# Editing a minibinder against the copper chaperone PCu(A)C

The target was the copper chaperone PCu(A)C from Pseudomonadota.

Target sequence: MRRLMAALLCIGFVSAPAAADEVKAGTITIADAWARATPPAAQVGGAYLILKNAGSPDKLVSASTPVAERTEFHRMSLEDGVMKMRHLPAIEVPAHGTIELKPGGTHLMLVGLKQPLKEGERFPLTLRFERSGTVELQVAVRKMGASGHGSH

Starting minibinder: EDEIRIKFYYEIEPDGDKNTFYLILQHGDVPIKIELKDVKPDKDSIIEFVIDNFPTILSLLLKNQ

Predicted complex (target, then binder):
């Protein structure tokens, strides 16, 4: 009696999470796009990224996302117990420069959130540059605020 | 040119053998008081908390007019 043993080879495709490592628009490279998770009734969210310019001066002039009614550019600073926040009409990106949008500095403000931003999710963001054109990228939602990085 | 200004400071209240820390945020007439949990009671850690939670803080302030 012969027995035939068939080995079943299961090849699983594990999709890596599509984190936006880098996205290019003309001479602009956009990197490390992320947003802070929000509690359920939040009306405003924050998003951050890095702009690297390998060419002539440019400007980020508008941004939009389906998760909010409007996206604005803001700069934050803290001085002697006062938080100041100023609207920016555009973000200048100097020739051969790098602009980091980060908490406590220049950032994207997502105004009129349609639903909470949940950690581990991603959402599309469209950026329009004056010279380098329009690009869409994915924004990774990170944990809600409360950094454990106290020190100096 | 429009600039939003939010004053913040903290208060310490005794709570048995330890202190409870509160963040006070003021924009307009009515302050918001937030109990600080899991935040070291020092200036740099409180500033980092404000920065890290700015969208939530702004949402709370807008609701309170």
């Amino acid at each position: 009696m012969r027995r035939l043993m068939a080995a079943l080879l299961c090849i699983g495709f594990v999709s890596a999470p599509a984190a936006a490592d880098e996205v290019k628009a003309g001479t602009i490279t956009i990197a490390d796009a992320w947003a802070r998770a929000t509690p359920p009734a939040a009306q405003v969210g924050g998003a951050y990224l890095i702009l690297k310019n390998a060419g002539s001066p440019d400007k980020l002039v508008s941004a939009s996302t389906p998760v909010a009614e409007r996206t604005e550019f803001h700069r934050m600073s803290l001085e002697d117990g006062v938080m100041k926040m100023r609207h920016l009409p555009a973000i200048e990106v100097p020739a051969h420069g790098t602009i980091e949008l980060k908490p406590g500095g220049t950032h994207l403000m997502l105004v009129g959130l349609k639903q909470p931003l949940k950690e581990g999710e991603r959402f599309p963001l469209t950026l329009r540059f004056e010279r380098s054109g329009t690009v869409e990228l994915q924004v990774a939602v990170r944990k809600m605020g409360a950094s454990g990085h106290g020190s100096h | 040119e429009d600039e939003i200004r939010i004053k913040f400071y903290y208060e310490i209240e005794p709570d048995g053998d330890k202190n409870t820390f509160y963040l006070i945020l003021q924009h307009g007439d009515v302050p918001i008081k937030i109990e600080l949990k899991d935040v070291k009671p020092d200036k740099d850690s409180i500033i980092e908390f404000v920065i890290d939670n700015f969208p939530t803080i702004l949402s709370l302030l807008l609701k309170n007019q």

All structures here were computed rather than measured, and each change in binding reflects how a structure prediction model judged that variant's interface.

## 1. F54M and P55F

We began with F54M and P55F in the binder's helix, and predicted affinity was higher. Met54 kept the old phenylalanine's contacts with the target's Met76, Met83 and Met85, and added His107. Where Pro55 had touched only the target's Val44 and Gly45, Phe55 also reached Gly46, His107 and Met109. Glycines leave room for a flat ring, which may explain the gain, though the edits were not separated. This variant became the parent sequence, the best design so far and the basis for the next edit.

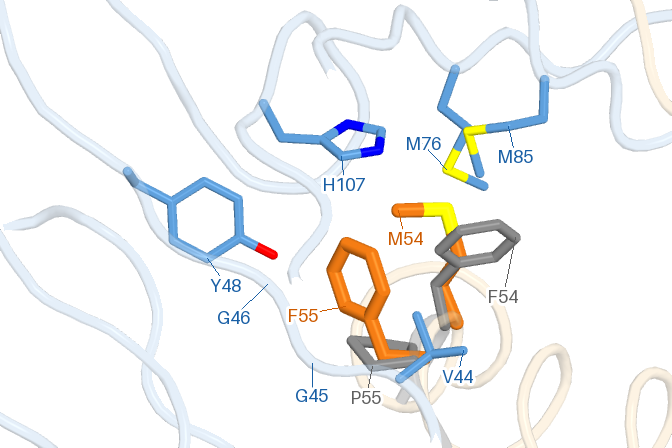
P55F and F54M near the target's Gly45, Gly46, Met76, Met85 and His107, with old side chains gray, new ones orange and target residues blue. Throughout, dashed lines are the polar contacts of just the one model drawn; some don't hold up in repeat predictions, and the text doesn't count them.

## 2. F55Y

The next step, F55Y, was predicted to be deleterious. Tyr55 kept the ring's contacts and even hydrogen-bonded to the target's His107. Burying a hydroxyl means stripping away its water, and perhaps the new bond did not repay that cost. Phe55 stayed.

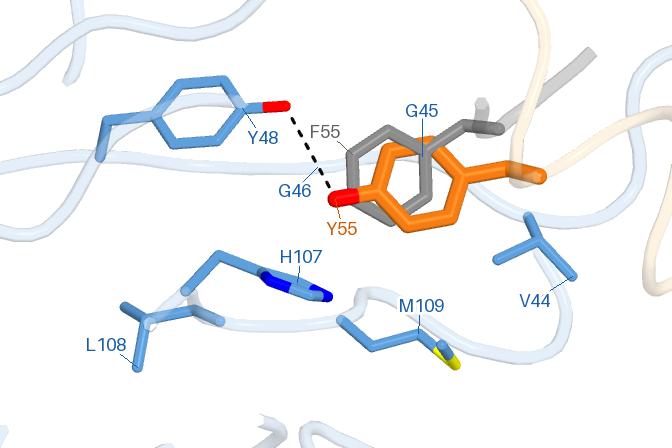
F55Y beside the target's Val44, Gly45, Gly46, His107 and Met109.

## 3. F8R and F55T

With F8R and F55T, predicted affinity was far lower, and we dropped both. The model could no longer place the binder reliably, leaving only the old contacts to reason from. Phe8, in the binder's first strand, had lain against the target's Leu78, Gly81, Val82 and Met83. A charged arginine seems ill suited to that greasy patch, and threonine is too small to cover what Phe55 had covered. Either could have been responsible.

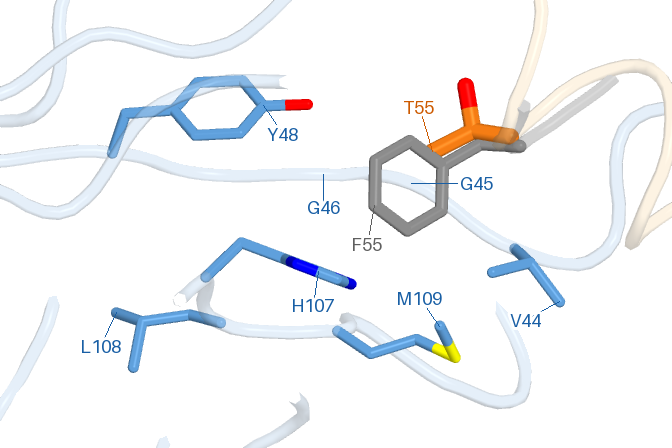
F55T with the target's Val44, Gly45, Gly46, His107 and Met109.

## 4. E3F, I4T and I51F

The variant carrying E3F, I4T and I51F was predicted to bind far more weakly and was discarded. It yielded no trustworthy arrangement of the complex. In the parent sequence, Glu3 had formed a salt bridge with the target's Arg86, Ile4 had paired with the backbone of its Met85, and Ile51 had nestled among its Met76, Leu78, Pro103 and Gly104. Losing the charge, making the strand more polar or crowding the helix might each have contributed.

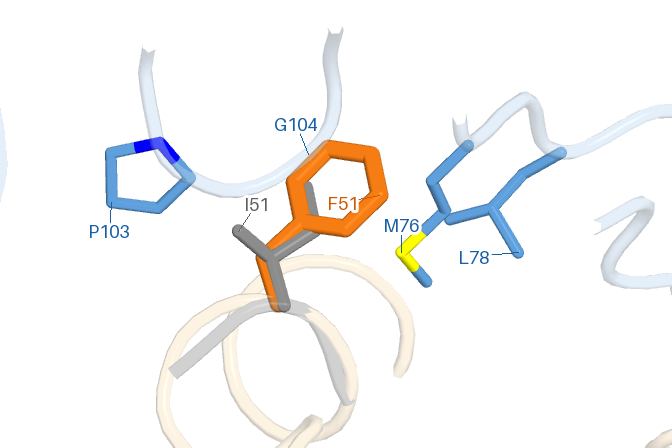
I51F among the target's Met76, Leu78, Pro103 and Gly104.

## 5. S59N

S59N, farther along the helix, was predicted to be beneficial. Like the serine, Asn59 hydrogen-bonded to the backbone of the target's Gln43 and Val44, but it also rested against Ala42. The binder's Leu58 gained contact with the target's Met85, and Leu62 with its Gln43 and Val44, although Asp52 lost a salt bridge to its Arg36. The longer amide may have seated this end of the helix better. We carried it forward.

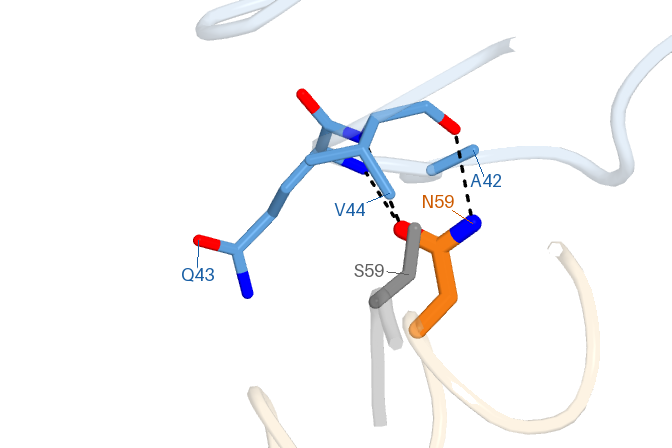
S59N next to the target's Ala42, Gln43 and Val44.

## 6. D29K

D29K left predicted affinity essentially unchanged. Neither side chain in this binder loop made lasting contact with the target, which probably explains why reversing the charge mattered so little. A salt bridge from the binder's Glu3 to the target's Arg86 appeared without evident benefit. We kept Asp29.

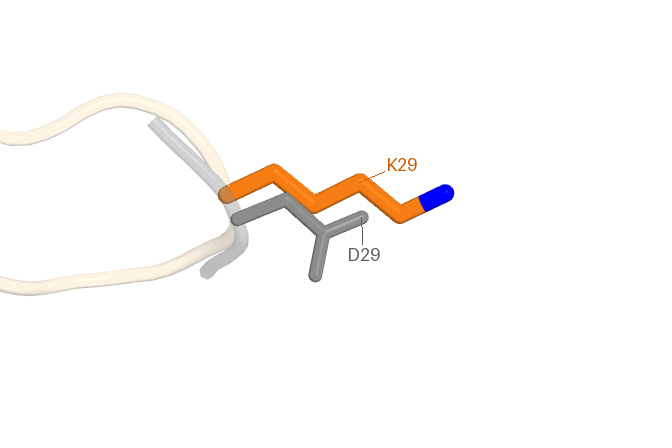
D29K, with no target residue close enough to be drawn.

## 7. V50I

After V50I, the binder was predicted to bind more tightly. Valine and isoleucine both leaned from the helix onto the target's Leu78, so no new partner accounted for the gain. The extra carbon may simply have filled that hydrophobic space better. Ile50 joined the parent sequence.

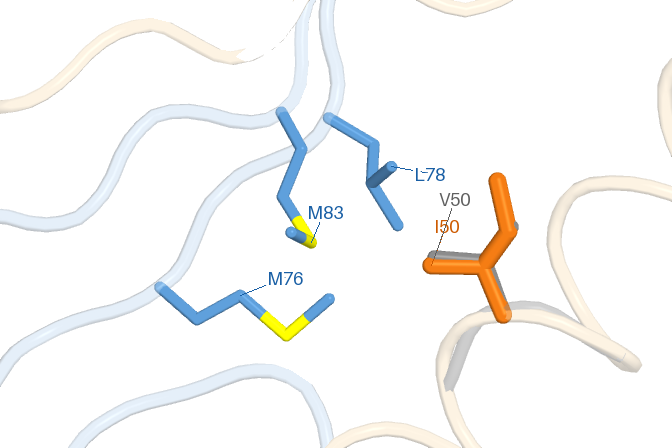
V50I near the target's Met76, Leu78 and Met83.

## 8. R5Y, N53Q and L62M

Predicted affinity was lower with R5Y, N53Q and L62M. On the strand, Tyr5 removed a positive charge near the target's Lys84 and lay against both that residue and Val82, while the binder's Glu3 lost its contact with Lys84. On the helix, Gln53 only grazed the target's Arg36, as Asn53 had, and Met62 kept the leucine's contacts with its Gln43 and Val44. These contacts offered no clear explanation, and we kept none of the edits.

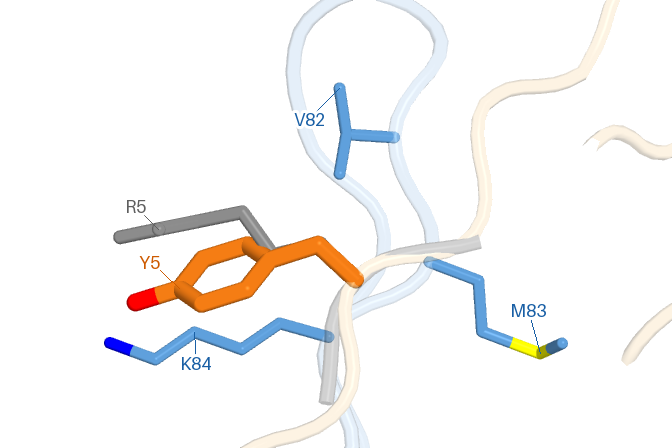
R5Y beside the target's Val82, Met83 and Lys84.

## 9. I57K

I57K was predicted to be strongly deleterious, and the binder's placement became uncertain. Ile57 had only brushed the target's Met83, so direct contact hardly explained the loss. The isoleucine may have supported the binder's own core, or the lysine may have brought charge too near a hydrophobic surface. Ile57 stayed.

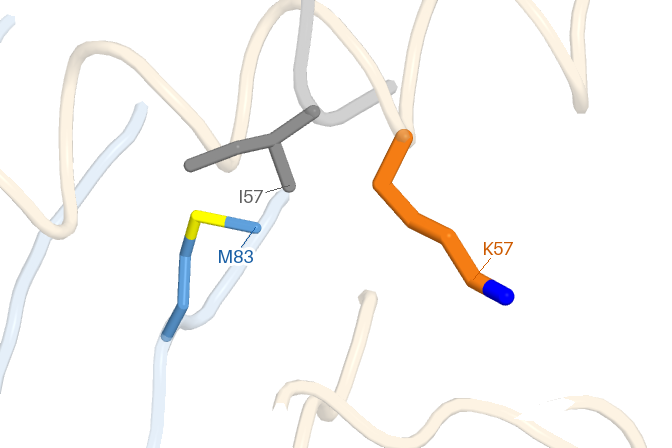
I57K, laid onto the parent sequence's pose, near the target's Met83.

## 10. D2Q, I51V and F55M

Combining D2Q, I51V and F55M gave lower predicted affinity. Gln2 preserved a backbone hydrogen bond to the target's His87. However, the shorter Val51 no longer reached its Leu78, and Met55 held its Gly45 and Gly46 but lost Val44, His107 and Met109. Thinner packing along the helix seemed the likely cause, though the blame could not be divided. The parent sequence stood.

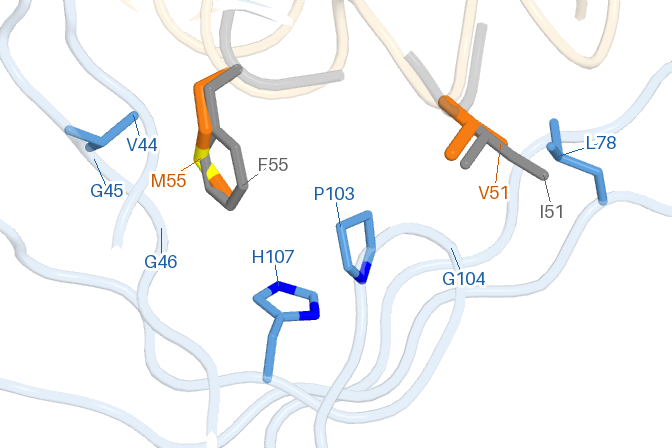
F55M and I51V with the target's Gly45, Gly46, Leu78, Pro103, Gly104 and His107.

## 11. I47D and E48K

The pair I47D and E48K was predicted to bind more tightly. Asp47 settled against the target's Leu78, which Ile47 had scarcely reached, and the binder's Met54 regained contact with the target's Met85. Neither Glu48 nor Lys48 engaged the target steadily. Aspartate is an odd partner for leucine, so the benefit may have come through the helix's own stability or position. Both edits went forward.

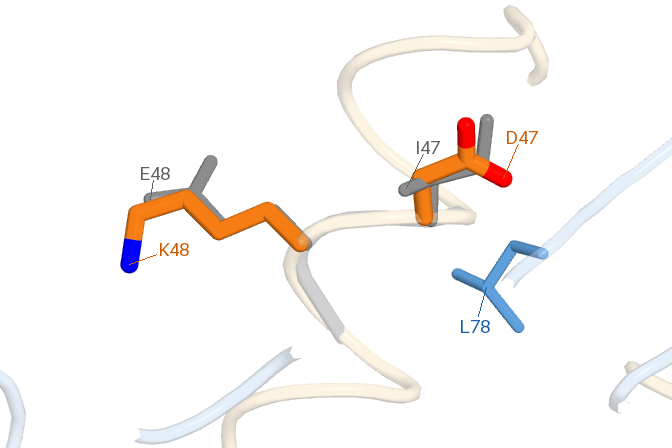
I47D and E48K near the target's Leu78.

## 12. I6V

I6V was predicted to be neutral. Val6 retained both the backbone hydrogen bond and the packing with the target's Met83. Both side chains are branched, hydrophobic and comfortable in strands, so the lost carbon was apparently dispensable. We stayed with Ile6.

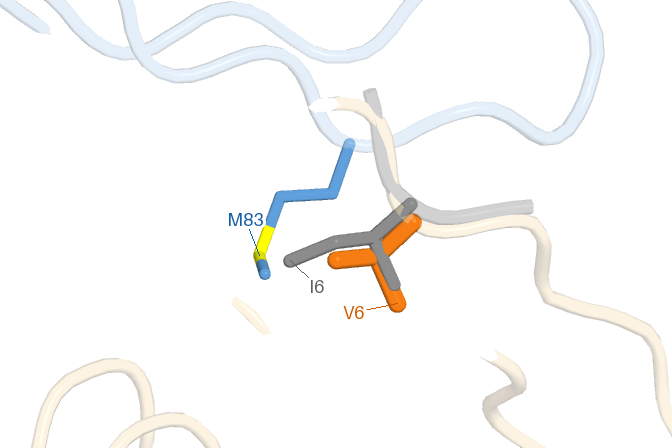
I6V against the target's Met83.

## 13. H27L, P31I and M54P

With H27L, P31I and M54P, predicted affinity was higher. Positions 27 and 31, in the binder's second and third strands, had no persistent target contact before or after. Pro54 gave up the target's His107, kept Met76 and Met85, and gained Met83. Nearby, the binder's Ile50 reached the target's Met83, Phe55 traded its Val44 for Met85, and Leu58 picked up Val44. The compact proline may have reseated the helix, or the strand edits may have steadied the fold. All three entered the parent sequence.

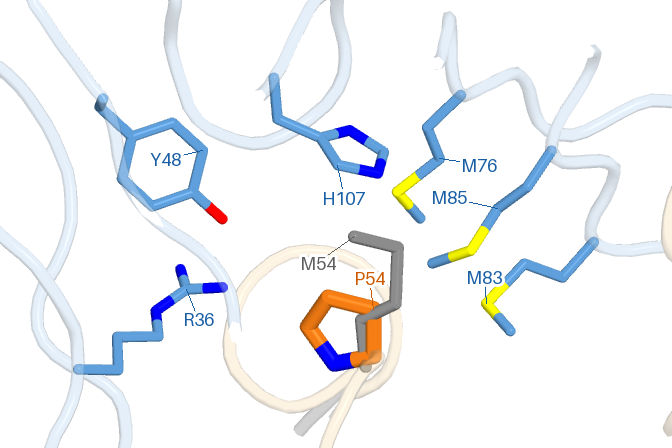
M54P among the target's Met76, Met83, Met85 and His107.

## 14. F8T, I50M and I51L

F8T, I50M and I51L together were predicted to be deleterious. Thr8 added a hydrogen bond to the backbone of the target's Gly81 but lost the ring's packing on Gly81, Val82 and Met83. Met50 kept the isoleucine's partners, Leu51 exchanged the target's Pro103 for Met76, and Phe55 lost its Met85. A polar bond may have been poor compensation for lost hydrophobic cover, though no edit was isolated. We set all three aside.

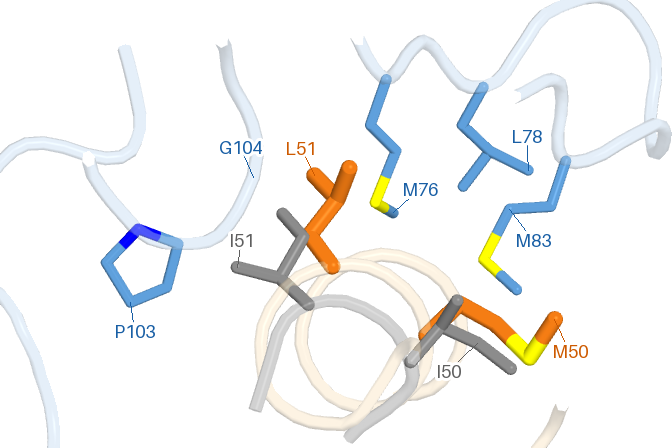
I51L and I50M with the target's Met76, Leu78, Met83, Pro103 and Gly104.

## 15. P14K and K33M

Predicted affinity held about level with P14K and K33M. These positions, in the binder's first and third strands, made no sustained target contact in either form, consistent with the neutral result. Neither edit was retained.

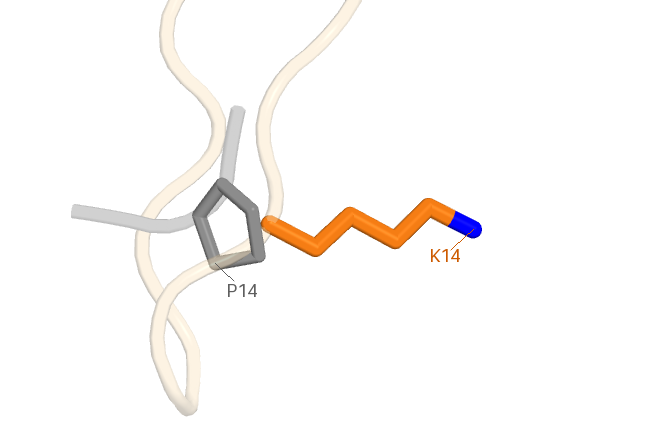
P14K, with no target residue within drawing range.

## 16. I4H, F8A and I51L

The variant with I4H, F8A and I51L was predicted to bind much more weakly. His4 and Ala8 kept their backbone hydrogen bonds to the target's Met85 and Gly81, but both lost their side-chain packing. Leu51 again swapped the target's Pro103 for Met76, and now bonded to Gly104 through the backbone, while Pro54 lost the target's Met83. Strand pairing apparently needed hydrophobic support, although Leu51 may have shared the blame. The edits were dropped.

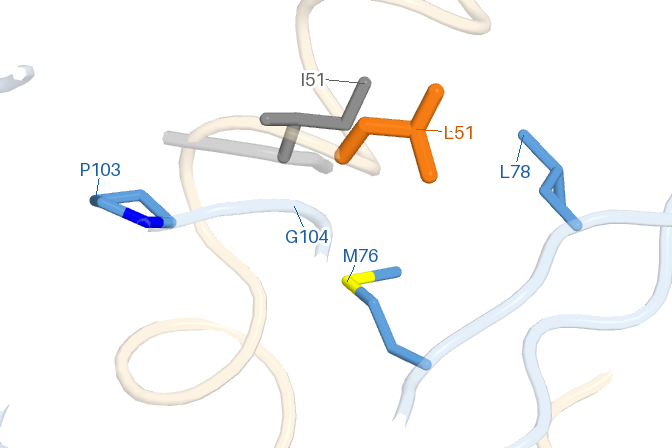
I51L amid the target's Met76, Leu78, Pro103 and Gly104.

## What this target wants from a binder

The best design came from step 13. It had a confidently modelled interface and was predicted to bind far more tightly than the starting minibinder.

Final sequence: EDEIRIKFYYEIEPDGDKNTFYLILQLGDVIIKIELKDVKPDKDSIDKFIIDNPFTILNLLLKNQ

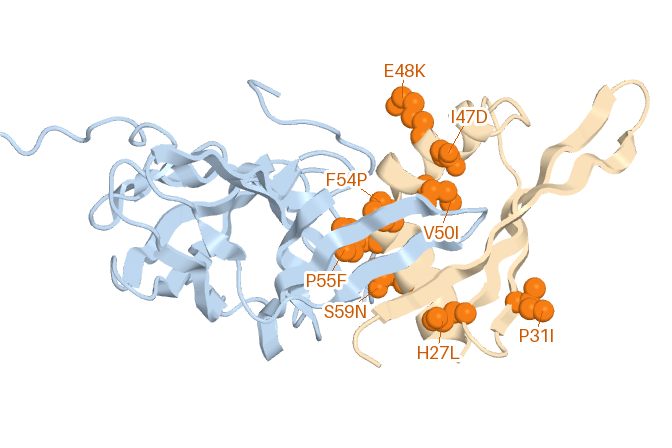
The final complex, with the target pale blue, the binder pale orange and side chains that differ from the start as orange spheres.

The predictions favored a binder strand pairing its backbone with the target's Gly81, Met83, Met85 and His87. Hydrophobic side chains backed it up: isoleucine at 4, isoleucine or valine at 6, and phenylalanine at 8. The binder's Glu3 added a salt bridge to the target's Arg86.

On the helix, they favored isoleucines at 50 and 51 around the target's Leu78, and a nonpolar residue at 54, proline in the best design, against its cluster of methionines. Position 55 did best with phenylalanine over the target's Gly45, Gly46, His107 and Met109, and position 59 with asparagine bonding to the backbone of its Gln43 and Val44. Asp47 and Lys48 were favored as a pair, for unclear reasons.

The clearest things to avoid were tyrosine at 55 and lysine at 57. Every variant that replaced Ile4, Phe8 or Ile51 also had lower predicted affinity, though always alongside other edits. Overall, the predictions favored close hydrophobic packing around the paired strand, and an extra hydrogen bond was no guarantee of improvement.